# Replacements in a nanobody against UPF0125 protein EB048_10525

A proline in a loop of the target, met by two aromatic side chains of the binder, marks this site on UPF0125 protein EB048_10525 from a Gammaproteobacteria bacterium. The binder is a 118-residue nanobody. All structures and outcomes here are computed rather than measured, with each effect reflecting a prediction model's assessment of the interface.

Target sequence: MMRCAFATALVEWQGEIGLELPDGATAAEALQVARSQIEAQLAGQGVMSSKAWLASWEHAPIGIFGEACERDQILRNGDRVELYRPLAVDPKAARRARAKEAQTEKGRNPLTAKPRKR

Starting binder: EVQLVESGGGLVQPGGSLRLSCAASGFTFRHYIMSWVRQAPGKGLEWIGRIWSSGFTEYNPSLQSLVTISRDNSKNTLYLQMNSLRAEDTATYYCARVLSLNNDYDYWGQGTTVTVSS

A model of the two together, with the target as the first chain:
């Protein structure tokens, strides 16, 4: 097992959390673990996931200690994985992305789940 | 389009063995933690285990002596080996893509049915 960190500054959540990961875990897998911890925290505060939120986790740029990396990057003990906002060339475009995040996508029951719409 | 297709189910005698496969497409398979889940007739869903990209596995303790999960990232295929099968292992077996470790799965296969009977 190795100890890593995850950090982001998305509209819905800003901060850093610790992760415990098996050796050989990828940056993508670290994102999946980090997302599960953050969504549990946000659900306890009544916040629903949005389509933009889901898209950020799946597609937004990531890095390790400020250097961009691919999602298949194998992590090392002590790495900090970072999820970035999409690069915005227009402040209105960045606001429109945040506005899409406010369109809450209904959660799925994982024990009976079918693929989500939207 | 994300697709998960299970195969390898069928009729098997008590004490027998069976290997199930799950063919994945429409996403970068090696980026995702994958799970096996089963549902006996008239019962709820039961988590079997999950496997990380590296091959690290975690199992439902009540099933761990029965099952081995493996994956081949080069073939986008997930496997479930089952041994010493009993009548209570009769179920539909699903592979699922892990969205988060809080039992969140965003895509499921159609399932493959295993019947353990004399």
């Amino acid at each position: 097992m190795m100890r890593c960190a995850f950090a982001t500054a998305l509209v819905e959540w800003q901060g850093e959390i610790g992760l415990e990961l098996p050796d050989g875990a990828t940056a993508a897998e670290a994102l999946q673990v980090a997302r599960s911890q953050i969504e549990a925290q946000l659900a306890g505060q009544g916040v629903m996931s949005s389509k933009a939120w889901l898209a950020s986790w799946e597609h937004a740029p990531i890095g390790i200690f400020g250097e961009a990396c691919e999602r298949d990057q194998i992590l090392r003990n002590g790495d900090r994985v970072e999820l970035y906002r999409p690069l915005a060339v227009d402040p209105k475009a960045a606001r429109r992305a945040r506005a899409k995040e406010a369109q809450t996508e209904k959660g799925r029951n994982p024990l009976t789940a079918k693929p989500r719409k939207r | 389009e994300v697709q998960l297709v299970e195969s390898g189910g069928g009729l098997v005698q008590p004490g027998g063995s069976l290997r199930l496969s799950c063919a994945a497409s429409g996403f970068t398979f090696r980026h995702y933690i994958m799970s096996w889940v089963r549902q006996a007739p008239g019962k709820g869903l039961e988590w079997i285990g999950r496997i990380w990209s590296s091959g690290f596995t975690e199992y439902n303790p009540s099933l761990q002596s029965l099952v081995t999960i493996s994956r081949d990232n080069s073939k986008n295929t997930l496997y479930l080996q089952m041994n010493s099968l009993r009548a209570e292992d009769t179920a539909t077996y699903y592979c699922a893509r892990v969205l988060s470790l809080n039992n969140d799965y965003d895509y499921w296969g159609q399932g493959t049915t295993v019947t353990v009977s004399s």

Numbering is sequential along each chain. In the binder's CDR2 loop, Trp52 and Phe56 meet that proline, target Pro22. In CDR1, Arg30 and His31 lie against target Asp72, while Ile33 touches target Glu29 and Gln32 on a helix. CDR3 sits farther along that helix, by target Arg35 and Ser36. The starting binder is the first running best.

## Design 1: R97G and L101F

With R97G and L101F in CDR3, the model finds binding about as likely as before. Arg97 only grazes target Glu58, and glycine makes no lasting contact. Phe101 rests on target Val33, which leucine merely brushes, but binder Ser100 leaves target Ser36. Neither replacement is kept.

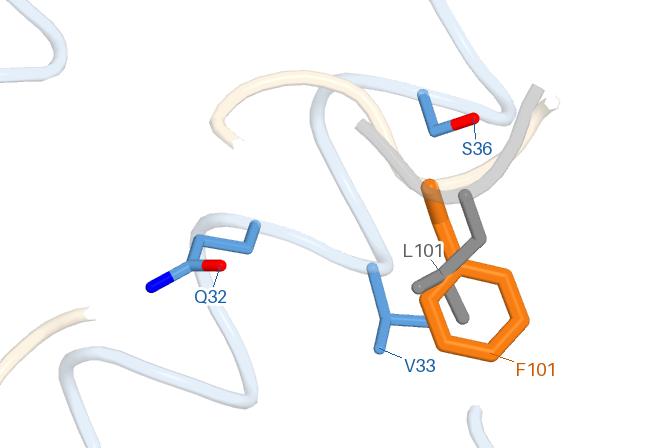
L101F beside target Gln32, Val33 and Ser36, with the old side chain gray, the new one orange and target residues blue. Only one of the repeated predictions is pictured each time, with dashes for its possible hydrogen bonds; a bond that most other predictions lack is treated as absent in the text.

## Design 2: Y32W and I33A

Y32W and I33A in CDR1 make predicted binding far less likely. Beforehand, Tyr32 lightly touches target Gln32 and Glu58, while Ile33 lies against target Glu29 and shares a backbone hydrogen bond with Gln32. The variant cannot be placed reliably, and either the larger ring or the shortened side chain could be responsible.

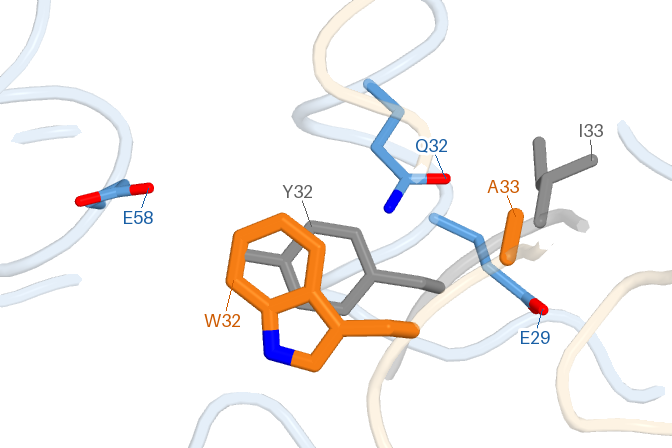
Y32W and I33A with target Glu29, Gln32 and Glu58.

## Design 3: N102F

The CDR3 replacement N102F is less likely to bind, by the model. Asn102 hydrogen-bonds to the backbone of target Ser36, a bond that a phenyl ring cannot supply. The ring finds no stable partner, and binder Ser100 also slips off that serine.

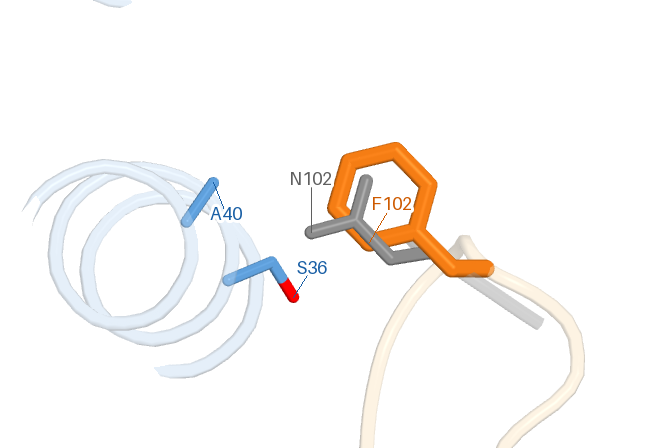
N102F near target Ser36 and Ala40.

## Design 4: R30K and S100E

Pairing R30K in CDR1 with S100E in CDR3 lowers the modelled likelihood of binding. Lysine preserves the salt bridge to target Asp72. Glu100 still touches target Ser36 but brings negative charge near target Glu39. Repulsion is a plausible cause, though the replacements are not separated.

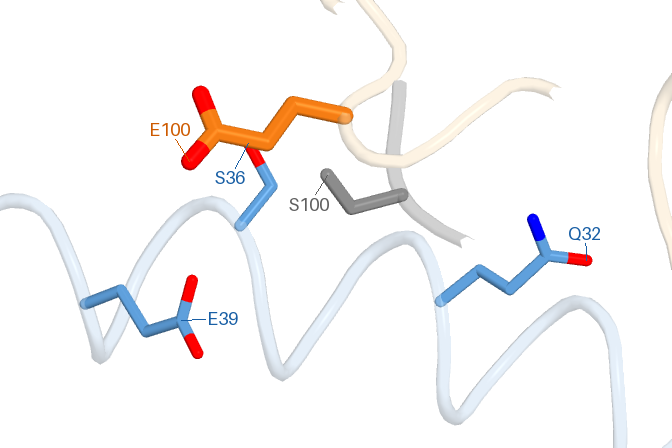
S100E alongside target Gln32, Ser36 and Glu39.

## Design 5: W52R and N102S

The model rates W52R in CDR2 with N102S in CDR3 far less likely to bind. Trp52 covers target Leu21, Pro22, Ala25, Glu29 and Val33, and Asn102 bonds to the backbone of target Ser36. No dependable pose remains. Arginine probably suits the largely nonpolar patch poorly, but N102S may contribute.

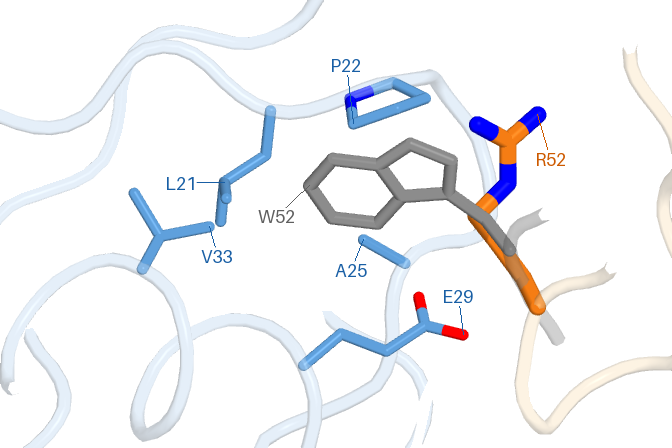
W52R among target Leu21, Pro22, Ala25, Glu29 and Val33.

## Design 6: S54R

S54R in CDR2 is more likely to bind, by the model, and becomes the running best. Serine sits against target Gly24, whereas the longer arginine reaches target Ile74. As the pose adjusts, binder His31 trades packing for a hydrogen bond with target Asp72, binder Arg30 adds packing there, and binder Ser100 leaves target Ser36. Arg54 forms no salt bridge, so reach may matter more than charge.

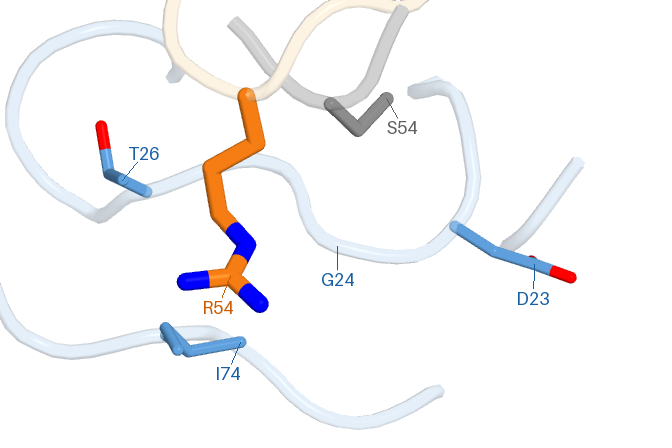
S54R with target Asp23, Gly24, Thr26 and Ile74.

## Design 7: R30G

Predicted binding becomes less likely with R30G in CDR1. Arg30 both leans on target Asp72 and pairs with its charge. Glycine holds no contact and the binder adopts a different pose, suggesting that the salt bridge helps orient it.

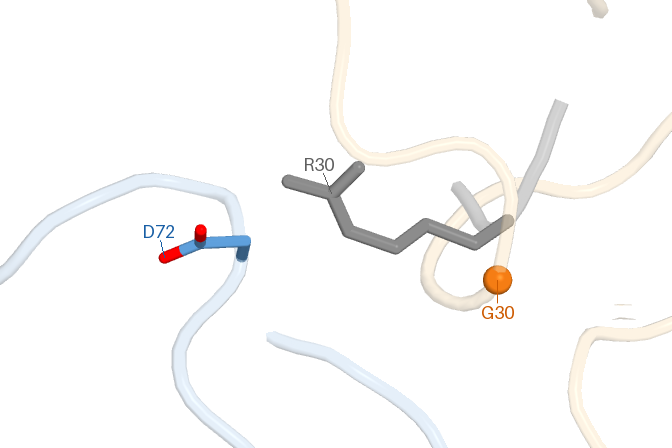
R30G opposite target Asp72.

## Design 8: I33V

I33V in CDR1 leaves the binder less likely to bind in the model. Valine retains the packing and backbone hydrogen bond with target Gln32 and also touches target Glu29. Binder Leu101 gains target Val33, but binder Tyr32 loses target Gln32 and binder Trp52 loses target Ala25. Removing one carbon seems to disturb how the neighbours sit.

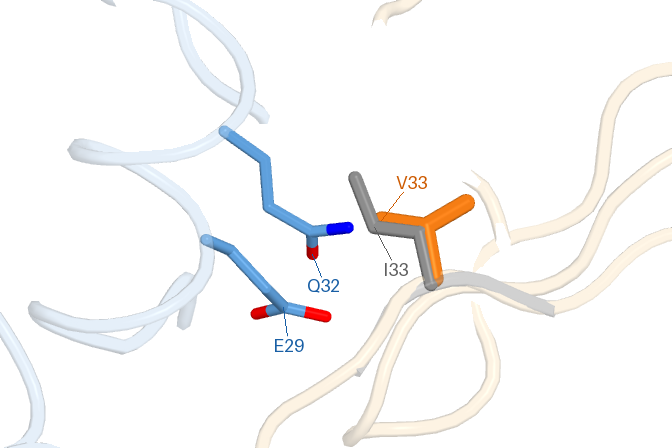
I33V by target Glu29 and Gln32, with the old binder laid onto the new pose.

## Design 9: H31N and S53H

Together, H31N in CDR1 and S53H in CDR2 make binding far less likely, by the model. His31 lies against target Ala28 and Arg71 and hydrogen-bonds to Asp72, while Ser53 touches target Glu29 and shares a backbone hydrogen bond with it. The variant's placement is uncertain, so lost packing at 31 and crowding at 53 remain guesses.

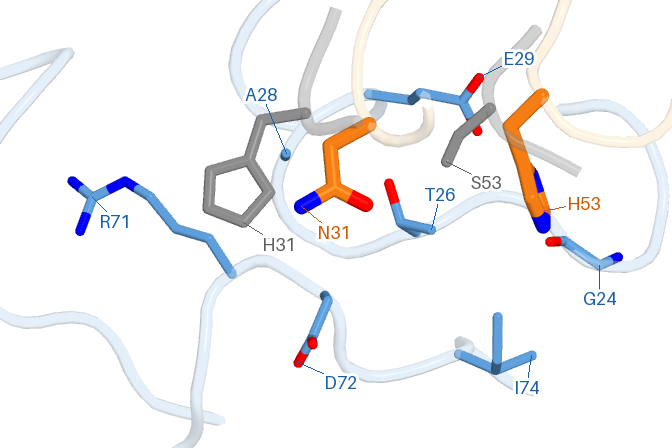
H31N and S53H with target Gly24, Thr26, Ala28, Glu29, Arg71, Asp72 and Ile74.

## Design 10: L99F and D104S

L99F and D104S in CDR3 make predicted binding more likely, and both join S54R in the running best. Phe99 keeps leucine's backbone hydrogen bond to target Ser36 and adds packing against Ser36 and Glu39. Binder Leu101 settles onto target Val33. Position 104 has no consistent contact before or after, which points toward the ring, although removing a negative charge may also help.

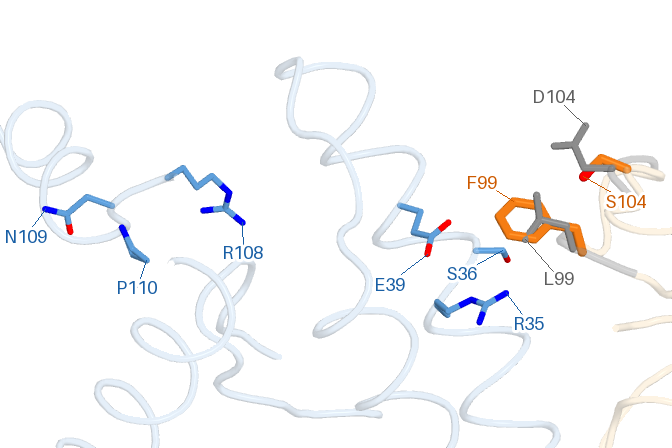
L99F and D104S with target Arg35, Ser36, Glu39, Arg108, Asn109 and Pro110.

## Design 11: R54A

With R54A in CDR2, the model finds binding far less likely. Arg54 by now spans target Thr26 and Ile74, whereas alanine, like the original serine, reaches only target Gly24. Binder His31, Tyr32 and Trp52 each lose some packing, and new contacts between binder Phe99 and target Arg35 apparently do not compensate.

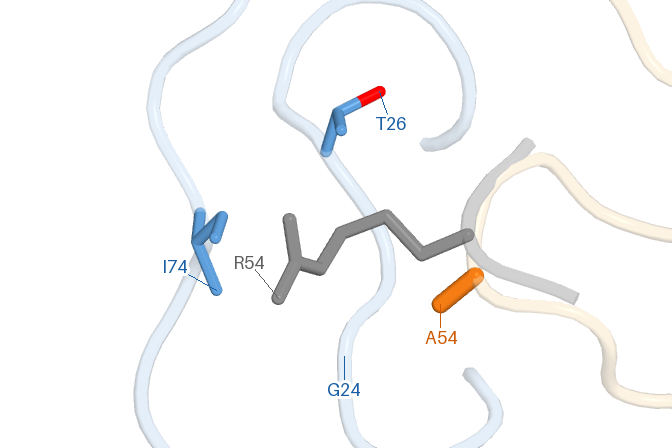
R54A beside target Gly24, Thr26 and Ile74.

## Design 12: I33L

The CDR1 replacement I33L is predicted to be less likely to bind. Leucine keeps target Glu29 and the backbone bond to target Gln32, but no longer packs against the latter, and neither does binder Tyr32. Binder Arg54 loses target Thr26, and binder Phe99 gives up its bond to target Ser36 for contacts with target Arg35 and Leu54. Since size is unchanged, branching appears to matter.

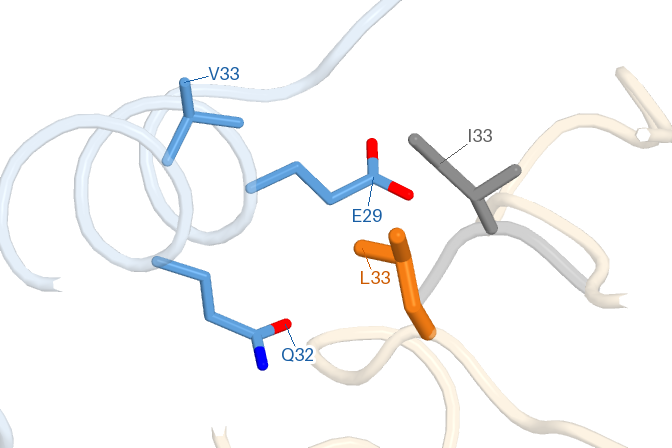
I33L near target Glu29, Gln32 and Val33.

## Design 13: W52R

On its own, W52R in CDR2 is far less likely to bind, by the model. Without the broad indole over target Leu21, Pro22, Ala25, Glu29 and Val33, no reliable pose emerges. Here this replacement is enough without N102S, supporting the idea that the patch favors a flat nonpolar surface over a flexible charged one.

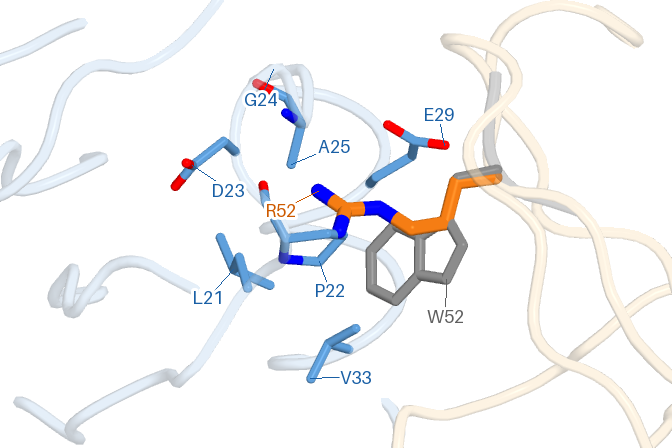
W52R with target Leu21, Pro22, Ala25, Glu29 and Val33, the variant laid onto the earlier design's pose.

## Design 14: F56E

F56E in CDR2 sharply lowers the computed likelihood of binding. Both side chains touch target Pro22, so although the pose shifts, the contacts do not explain the drop. Aromatic rings generally stack well on proline, and a carboxylate is probably a poor substitute.

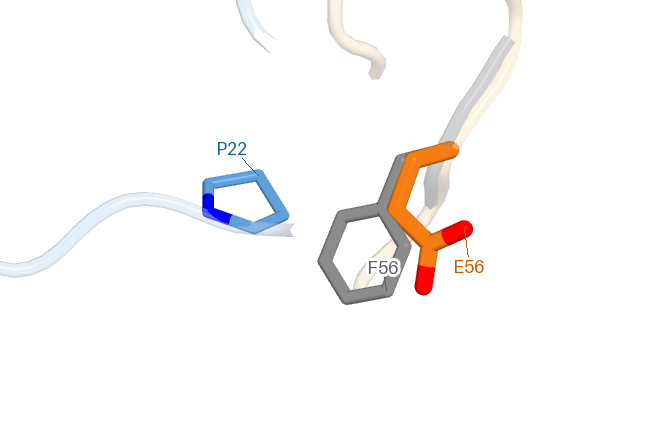
F56E at target Pro22, with the old binder laid onto the new pose.

## Design 15: I33T

By the model, I33T in CDR1 is far less likely to bind. Isoleucine fits against target Glu29 and Gln32, while the threonine variant has no trustworthy placement. Threonine resembles valine in shape, so its larger setback suggests a cost for polarity, though the two are tried in different backgrounds.

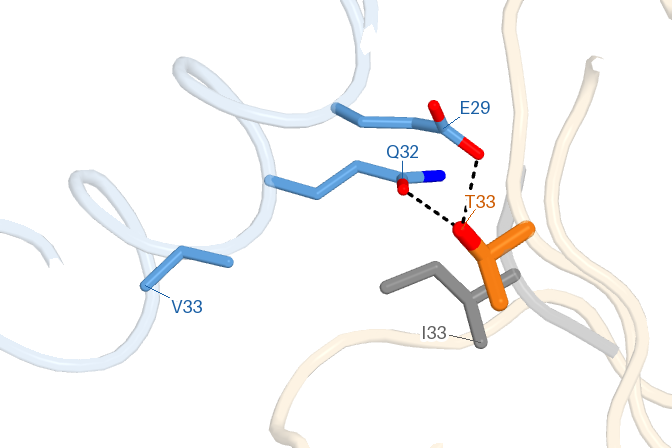
I33T alongside target Glu29, Gln32 and Val33.

## Design 16: H31Y and S100N

Combining H31Y in CDR1 with S100N in CDR3 makes modelled binding less likely. Tyrosine touches target Ala28, Arg71 and Asp72 but lacks histidine's hydrogen bond to Asp72. Asn100 presses on target Ser36, which Ser100 only grazes, while binder Phe99 moves from there to target Arg35 and Leu54. Either change could account for the result.

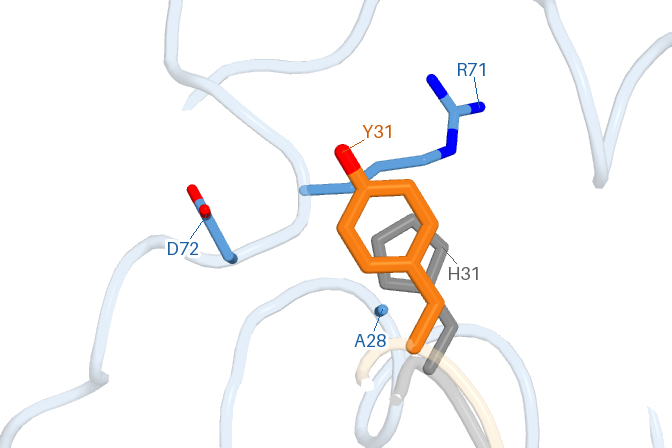
H31Y with target Ala28, Arg71 and Asp72.

## Design 17: L101R

The model makes L101R in CDR3 far less likely to bind. Leucine's nonpolar contact with target Val33 gives way to a hydrogen bond from arginine to the backbone of target Glu20. That bond seems a poor trade for covering the valine.

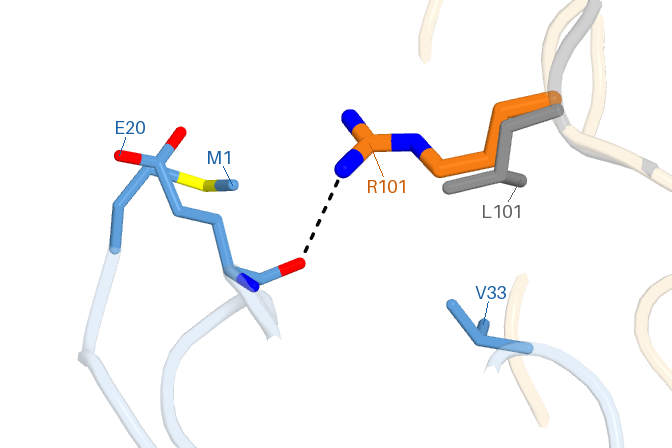
L101R near target Met1, Glu20 and Val33.

## Design 18: F99Y

F99Y in CDR3 is more likely to bind, by the model, and is kept. Tyrosine preserves the backbone bond to target Ser36 and the packing against Ser36 and Glu39. It adds a hydrogen bond to Glu39, presumably through its hydroxyl, which plausibly explains the gain.

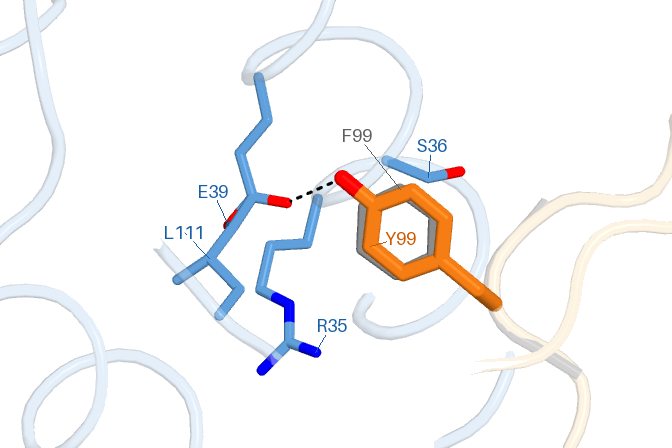
F99Y with target Arg35, Ser36, Glu39 and Leu111.

## The binder with S54R, L99Y and D104S

The best design overall carries S54R, L99Y and D104S. By the model, it is far more likely to bind than the starting binder, and its interface is predicted with confidence.

Final binder: EVQLVESGGGLVQPGGSLRLSCAASGFTFRHYIMSWVRQAPGKGLEWIGRIWSRGFTEYNPSLQSLVTISRDNSKNTLYLQMNSLRAEDTATYYCARVYSLNNSYDYWGQGTTVTVSS

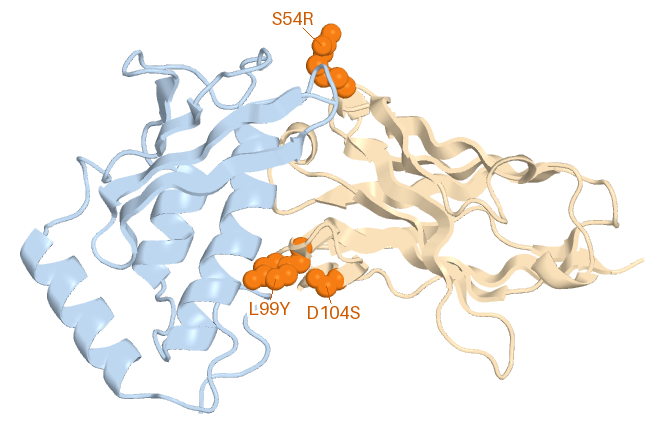
The whole final complex, with the target pale blue, the binder pale orange and side chains that differ from the start as orange spheres.

## What this target wants from a binder

In CDR2, the predictions favor aromatic rings at 52 and 56 around target Pro22, and a long arginine at 54 reaching target Thr26 and Ile74. In CDR1, they favor Arg30 and His31 as partners for target Asp72, and isoleucine at 33 against target Glu29 and Gln32, where even valine and leucine fall short. In CDR3, they favor tyrosine at 99, which both touches and hydrogen-bonds to target Glu39, and a nonpolar side chain at 101 over target Val33.

The predictions argue against charged replacements at the nonpolar contacts of binder positions 52, 56 and 101, against very short side chains at 30 and 54, and against threonine at 33. Phenylalanine at 102 is disfavored in the starting binder, as is, less certainly, an acidic side chain at 100 near target Glu39.